Substitutions in a Minibinder Against a Bacterial Carrier Domain

The target is a bacterial carrier domain-containing protein, and the sequence shown may be a single domain of it.

Target sequence: MSLETIQNLIIETLKEYNQELESKELENPTINTRLYGASSALDSLGLVYVIGDLEDRIYKNFHKSIVLADERAMSQKTSPFRSVETLANYIQNLLEE

Starting minibinder, 90 residues: SDEVELKLIVVMAFLRLAAREEPDNPEVVSTITKLLRAIHKGELTNEEIKAAIEDLIATAEGLGNKKMASFLKGALKINKGLIAEERANQ

The predicted pose of the binder on its target:
Amino acid sequence: MSLETIQNLIIETLKEYNQELESKELENPTINTRLYGASSALDSLGLVYVIGDLEDRIYKNFHKSIVLADERAMSQKTSPFRSVETLANYIQNLLEE
Amino acid sequence: SDEVELKLIVVMAFLRLAAREEPDNPEVVSTITKLLRAIHKGELTNEEIKAAIEDLIATAEGLGNKKMASFLKGALKINKGLIAEERANQ
């Protein structure tokens, strides 16, 4: 699975969610856009909705049902949800299992 | 703390997955939507969240929706961990 494909999928999901949020930070998301923590472009509930929409897109595009927010995600040394880049890397690892 | 916030995000994510297993059940969808908002606003104790999840598990089992029940049990496991951490710090 191309990391760039996964990164673009996350960016598209953020742009779609931003139609409701209208945040300047999410108008042009990049791989460095923060999703969790002090500099996050999303609040906690927003991240939950983005995670769910992303899981649906992954199922549609790759025919795999994954759960991004679970105990495995919580056990990572660096939160998978820190940025677009860390989330894409985490998804790539999950899809390669 | 960041660790507690992450666990609450995981609880909320499991709750949303559970609601999506009954998309045409307005009582389930409304109940979970209200619960998500209350958790996000910090309006509930972890014991109150536990009770709400347990009520939803009973609902899912009454509906025969095993997938909904499974997501709710995932949320319950994380929530019980939060309660245990609170008690250890008291």

The site on the target combines helical residues, including S44, L45, V48, Y49, D53, D56, E71 and M74, with loop residues such as Y36, D43, V67, A69, D70 and F81. It is a hydrophobic surface interspersed with acidic groups. The binder meets it mainly through helix 1, with contributions from helices 2 and 4.

All structures and outcomes here are in silico predictions, with binding judged by a model's interface score and never measured. Each variant carries a substitution in the binder and is compared with the baseline, the best design up to that point.

What happens with V10T? V10, in binder helix 1, rests against target A69, D70 and M74, and threonine exchanges one of its methyl groups for a hydroxyl.

Prediction: The modelled interface deteriorates sharply, and the variant cannot be placed reliably on the target. Since the shape hardly changes, the likely cost lies in burying a polar group where a nonpolar one sat.

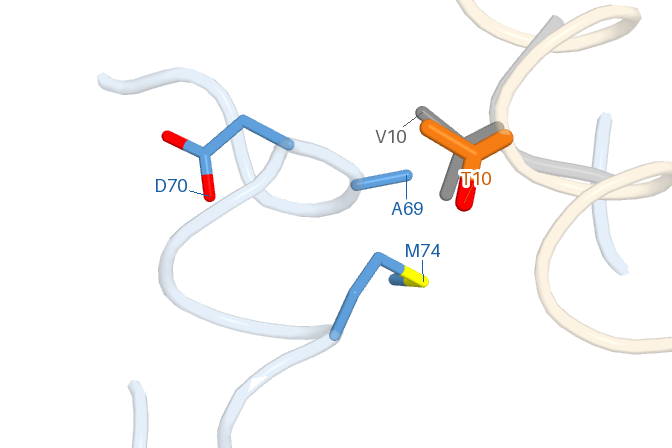
V10T is shown with the old side chain in gray, the new one in orange, and target A69, D70 and M74 in blue. The close-ups each come from a single predicted structure, whose polar contacts are dashed; the text counts only contacts that most of the models share.

How does E3Y fare? E3, near the start of helix 1, only grazes target Y36.

Prediction: The variant is inferior by the score. The tyrosine makes only glancing contact with target M74, so it may give up a soluble, helix-friendly glutamate without burying much of its ring in return.

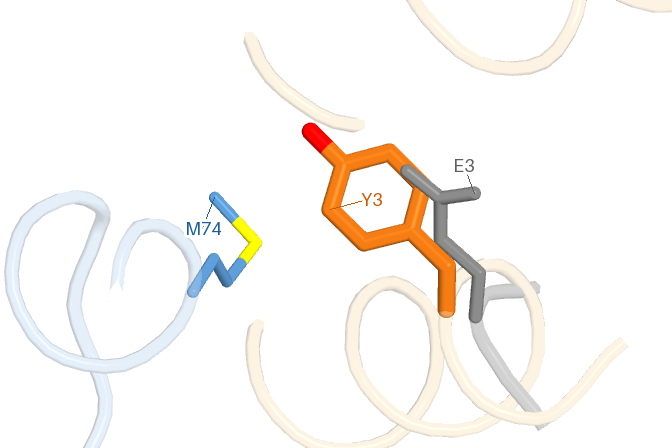
E3Y is shown beside target M74.

Does a longer acid matter in D2E? D2, in helix 1, forms a hydrogen bond to target Y36 through its backbone.

Prediction: The score is essentially unchanged, and the baseline keeps D2. Glutamate preserves the hydrogen bond, as suits an interaction made by the main chain. Binder L6 also settles against Y36, without evident benefit.

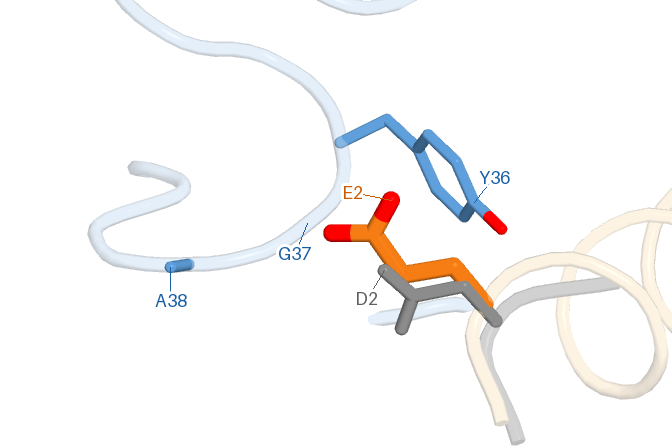
D2E appears with target Y36, G37 and A38.

What about H40K in helix 2? The histidine lies against target D43 and L45, and lysine brings a positive charge on a flexible chain.

Prediction: This is a large predicted loss, with no dependable binding arrangement. The compact ring may fit between these residues in a way lysine cannot, even with an acid nearby to attract it.

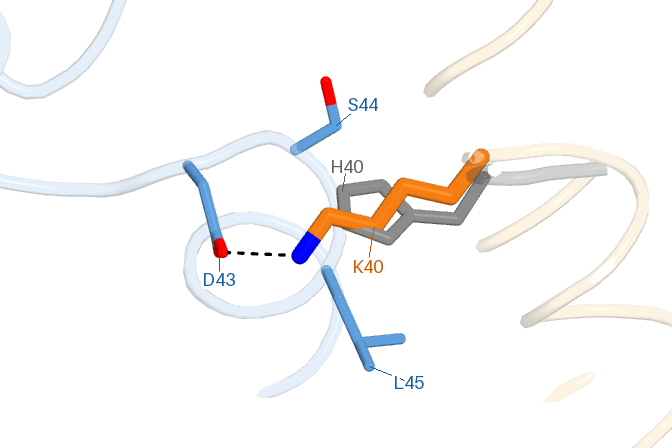
H40K appears with target D43, S44 and L45.

What follows from I9Y? I9, in helix 1, sits among target Y36, S44 and L47.

Prediction: The substitution is expected to hurt badly, and the position of the binder becomes uncertain. Tyrosine is longer than isoleucine and has a polar tip, so it probably overfills a space suited to an aliphatic side chain.

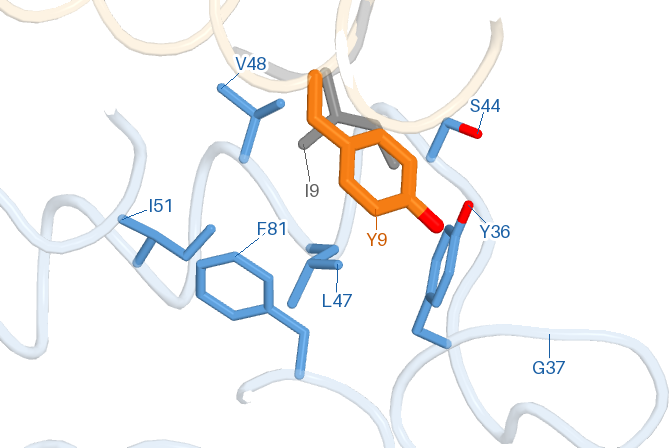
I9Y is laid onto the baseline's pose, among target Y36, G37, S44, L47, V48, I51 and F81.

How does the interface respond to L17V? L17, farther along helix 1, leans on target V67 in a loop.

Prediction: The modelled interface deteriorates. Valine loses the V67 contact and merely brushes target E55, suggesting that leucine's extra reach is needed to meet the hydrophobic loop residue.

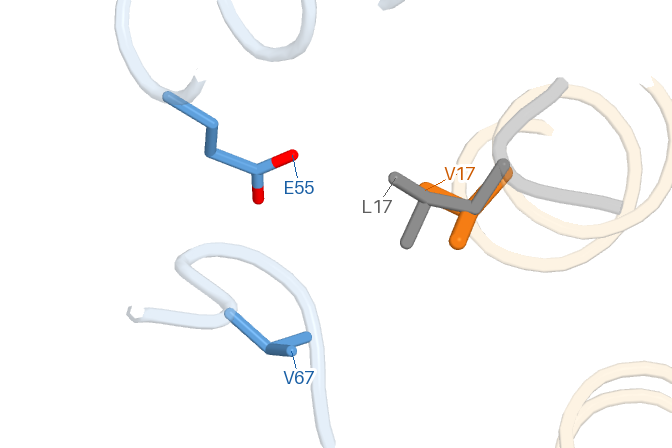
L17V is shown with target E55 and V67.

What does L36M do? Binder L36, in helix 2, has only marginal contact with target L45 and Y49.

Prediction: The variant is far superior by the score and becomes the baseline, so M36 is carried forward. Methionine lies snugly against both L45 and Y49. Its longer, unbranched chain probably spans a gap that leucine leaves, covering more of this hydrophobic patch.

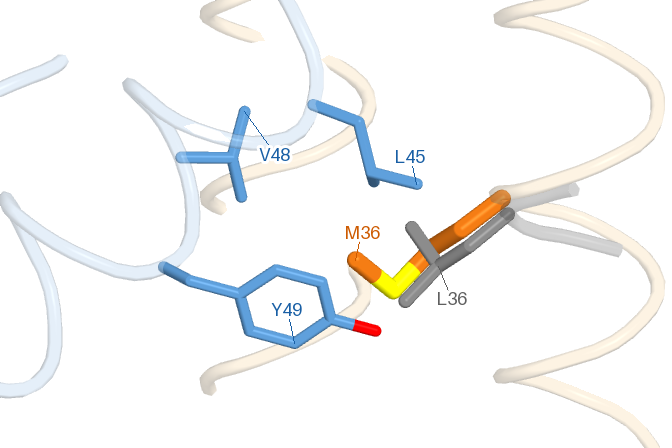
L36M is shown with target L45, V48 and Y49.

And F71I? Binder F71, in helix 4, just skims target V67.

Prediction: The substitution is predicted to impair binding. Isoleucine keeps no consistent contact with the target. So faint an original contact hardly explains the result, and the ring may also help hold the binder's own helices together.

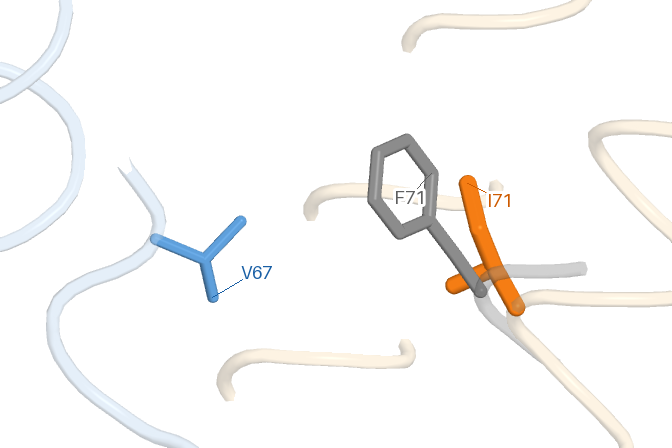
F71I appears beside target V67.

What comes of K7W? K7, in helix 1, lies along target M74, and tryptophan replaces its charged chain with a broad aromatic group.

Prediction: A severe predicted loss follows, and no trustworthy complex emerges. The slender lysine can bend alongside M74, whereas a rigid indole may crowd the surfaces apart.

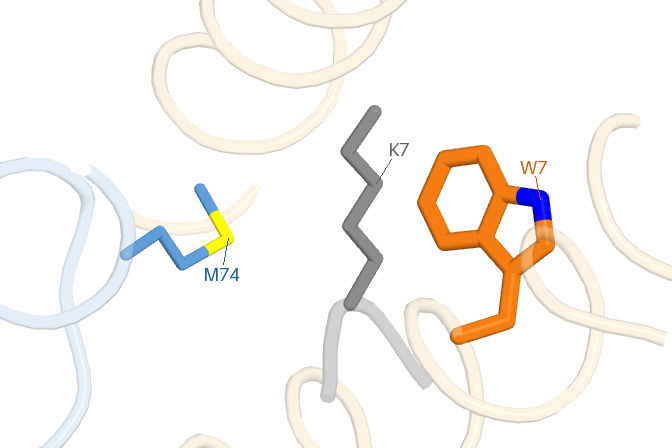
K7W is laid onto the baseline's pose next to target M74.

How does E5V compare? E5, in helix 1, rests on target Y36 and forms a hydrogen bond with target S44.

Prediction: It is inferior by the score. Valine still meets Y36, but its side chain cannot accept a hydrogen bond from S44, and losing that bond is the likely cost.

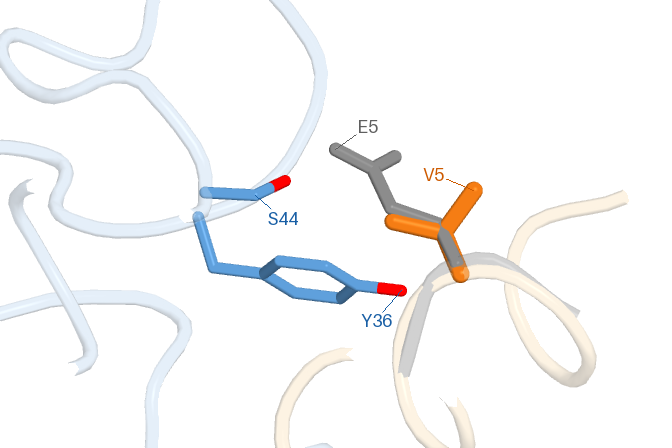
E5V is shown with target Y36 and S44.

What is the effect of K77N? K77, in helix 4, lies against target E71 and forms a salt bridge with it.

Prediction: Modelled binding holds about level, and K77 stays. Asparagine makes a hydrogen bond to E71, while binder R20 loses its bond to the backbone of target G52. A neutral polar partner for E71 appears to serve about as well as a charged one.

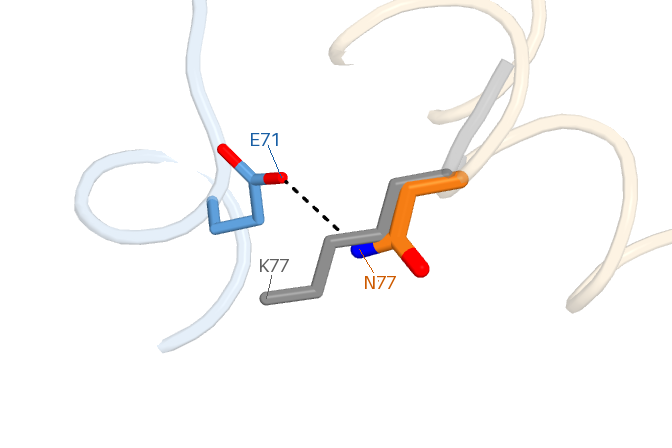
K77N appears beside target E71.

Where does R16M lead? R16, in helix 1, covers target V48 and Y49, donates a hydrogen bond to the Y49 backbone and forms a salt bridge with target D53.

Prediction: The substitution is expected to hurt. Methionine keeps V48 and Y49 and reaches target G52, but the polar links disappear. Binder R20 now lies against G52 and pairs with D53. This rearranged set of contacts apparently falls short of the one it replaces.

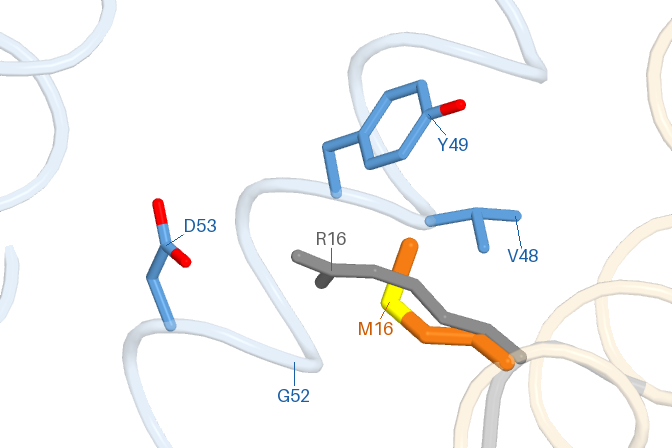
R16M is shown with target V48, Y49, G52 and D53.

What does V10T do now that the baseline carries M36? The helix 1 valine still touches target A69, D70 and M74.

Prediction: It is again a predicted loss, though a smaller one. This time the complex holds a defined arrangement, with threonine meeting D70 and M74 but losing A69. The hydroxyl probably remains a poor match, while the contacts of M36 may help keep the binder in place.

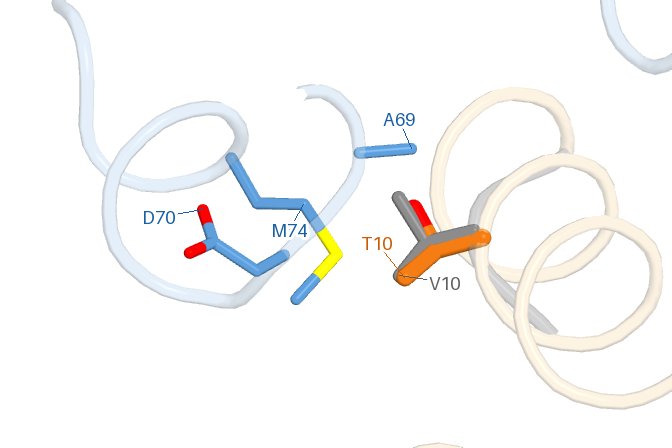
V10T appears among target A69, D70 and M74.

What changes with L6F? L6, in helix 1, contacts target M74 and F81, and its backbone forms a hydrogen bond to target Y36.

Prediction: The two designs are comparable by the score, and L6 is retained. Phenylalanine touches target Y36, A73, M74 and F81, but the hydrogen bond is gone. Wider nonpolar contact may roughly offset that loss.

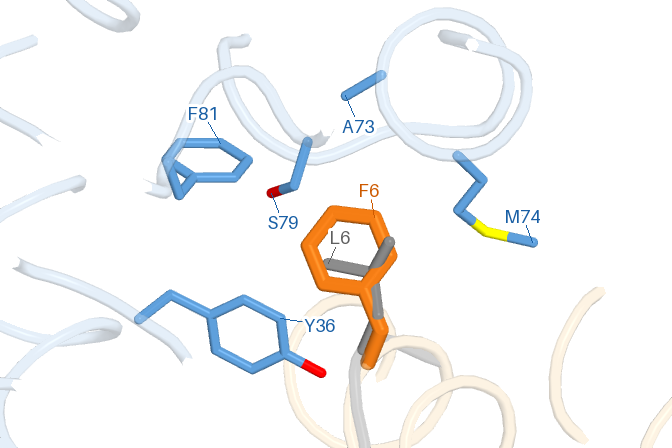
L6F is shown with target Y36, A73, M74, S79 and F81.

How does the same ring fare in M12F? M12, in helix 1, sits against target S44 and V48.

Prediction: The modelled interface deteriorates greatly. Phenylalanine keeps those contacts and adds target L45, but binder D2 and L6 lose their hydrogen bonds to target Y36, and binder R16 loses its bond to the target Y49 backbone. The rigid ring probably displaces helix 1, so a local addition costs interactions along its length.

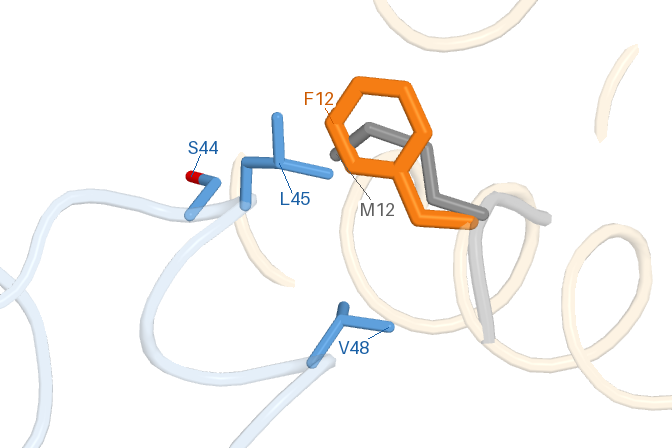
M12F appears with target S44, L45 and V48.

What should we expect of H40I? In this baseline, the helix 2 histidine touches target D43 and L45 and also forms a hydrogen bond with D43.

Prediction: The substitution is predicted to impair binding severely, leaving no reliable placement. Lysine offers polarity and isoleucine a nonpolar surface, yet neither stands in for histidine. The position seems to need its combination of a flat shape and hydrogen bonding.

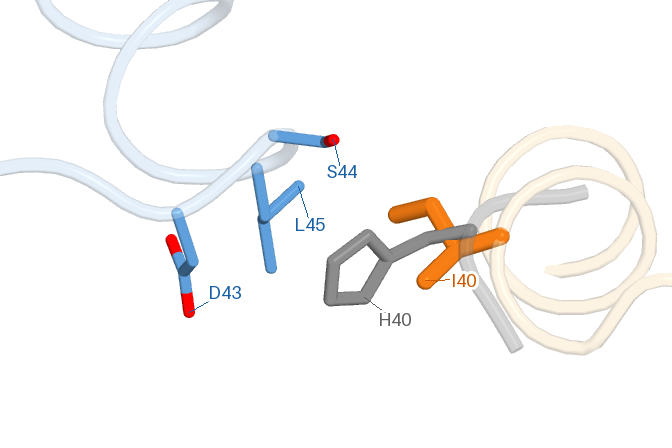
H40I is shown with target D43, S44 and L45.

What results from F14V? The ring of F14, in helix 1, rests against target D70.

Prediction: The variant is far inferior by the score. Valine leaves D70 and only grazes target A69. Binder L6 and R20 lose their hydrogen bonds to target Y36 and G52 respectively, and binder I78 parts from target E71. Such scattered losses suggest that the ring helps set how the whole binder sits.

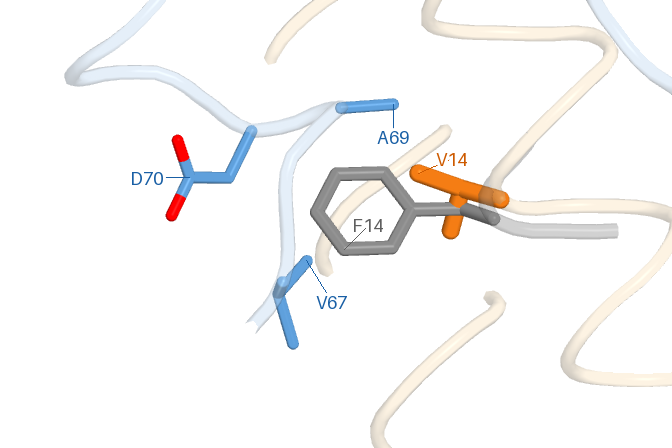
F14V appears with target V67, A69 and D70.

Does the choice of positive residue matter in R20K? R20, in helix 1, donates a hydrogen bond to the backbone of target G52 and forms a salt bridge with target D56.

Prediction: The modelled interface improves, and K20 joins the baseline. Lysine makes the same interactions, so the contacts do not explain the gain. Its smaller charged tip may simply fit more easily.

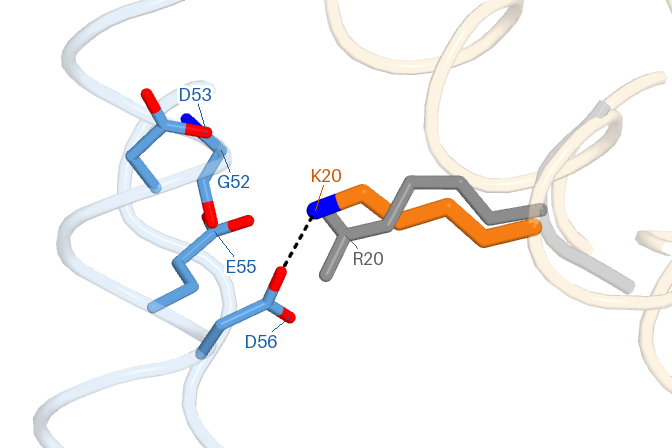
R20K is shown with target G52, D53, E55 and D56.

With K20 in place, what does R16L do? R16, a turn away on helix 1, still covers target V48 and Y49, bonds to the Y49 backbone and pairs with target D53.

Prediction: The substitution is expected to help, and L16 is kept. Leucine retains V48 and Y49 without the polar links, and binder I9 loses contact with target L47. Leucine may match this hydrophobic patch well enough to make those links dispensable. Methionine is also nonpolar but gives a predicted loss alongside R20, so the difference could lie in side-chain shape, the neighbor at position 20, or both.

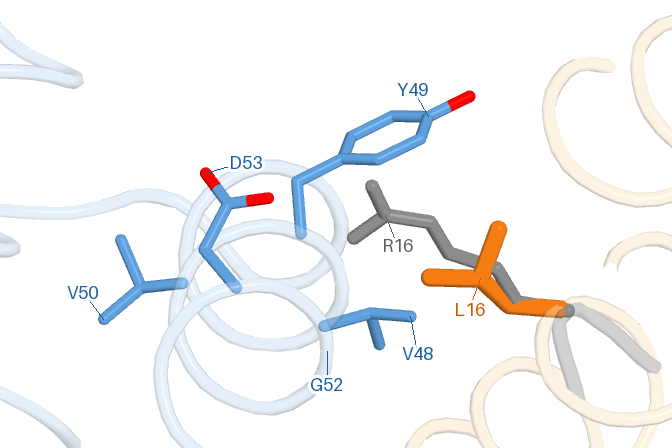
R16L appears with target V48, Y49, V50, G52 and D53.

The best design overall carries L36M, R20K and R16L. It is far superior to the start by the score, and its interface is predicted with confidence.

Final sequence: SDEVELKLIVVMAFLLLAAKEEPDNPEVVSTITKLMRAIHKGELTNEEIKAAIEDLIATAEGLGNKKMASFLKGALKINKGLIAEERANQ

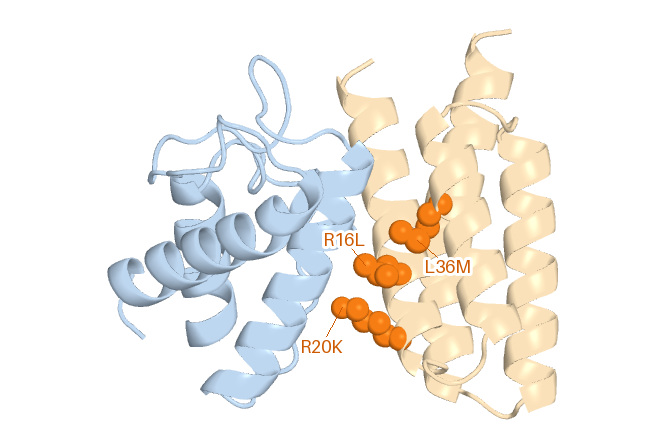
The whole final complex is shown with the target in pale blue, the binder in pale orange, and the side chains changed by R16L, R20K and L36M as orange spheres.

What, then, does this target want from a binder? The predictions favor a closely fitted, largely nonpolar face on helix 1: I9 against target Y36 and S44, V10 against A69 and M74, M12 against S44 and V48, the F14 ring against D70, and L17 reaching V67. From helix 2 they favor methionine at position 36 over target L45 and Y49, the largest single predicted gain, and histidine at position 40 beside target D43. Leucine at binder position 16 suits target V48 and Y49, at least when K20 accompanies it.

Around that face, the predictions favor binder E5 bonding to target S44, K20 pairing with target D56 and a slender K7 along target M74, with binder E3 and F71 left in place. Binder positions 2, 6 and 77 tolerate the alternatives tried. The changes to avoid are bulky aromatics at 7, 9 and 12, a hydroxyl at 10, shorter side chains at 14 and 17, and lysine or isoleucine at 40.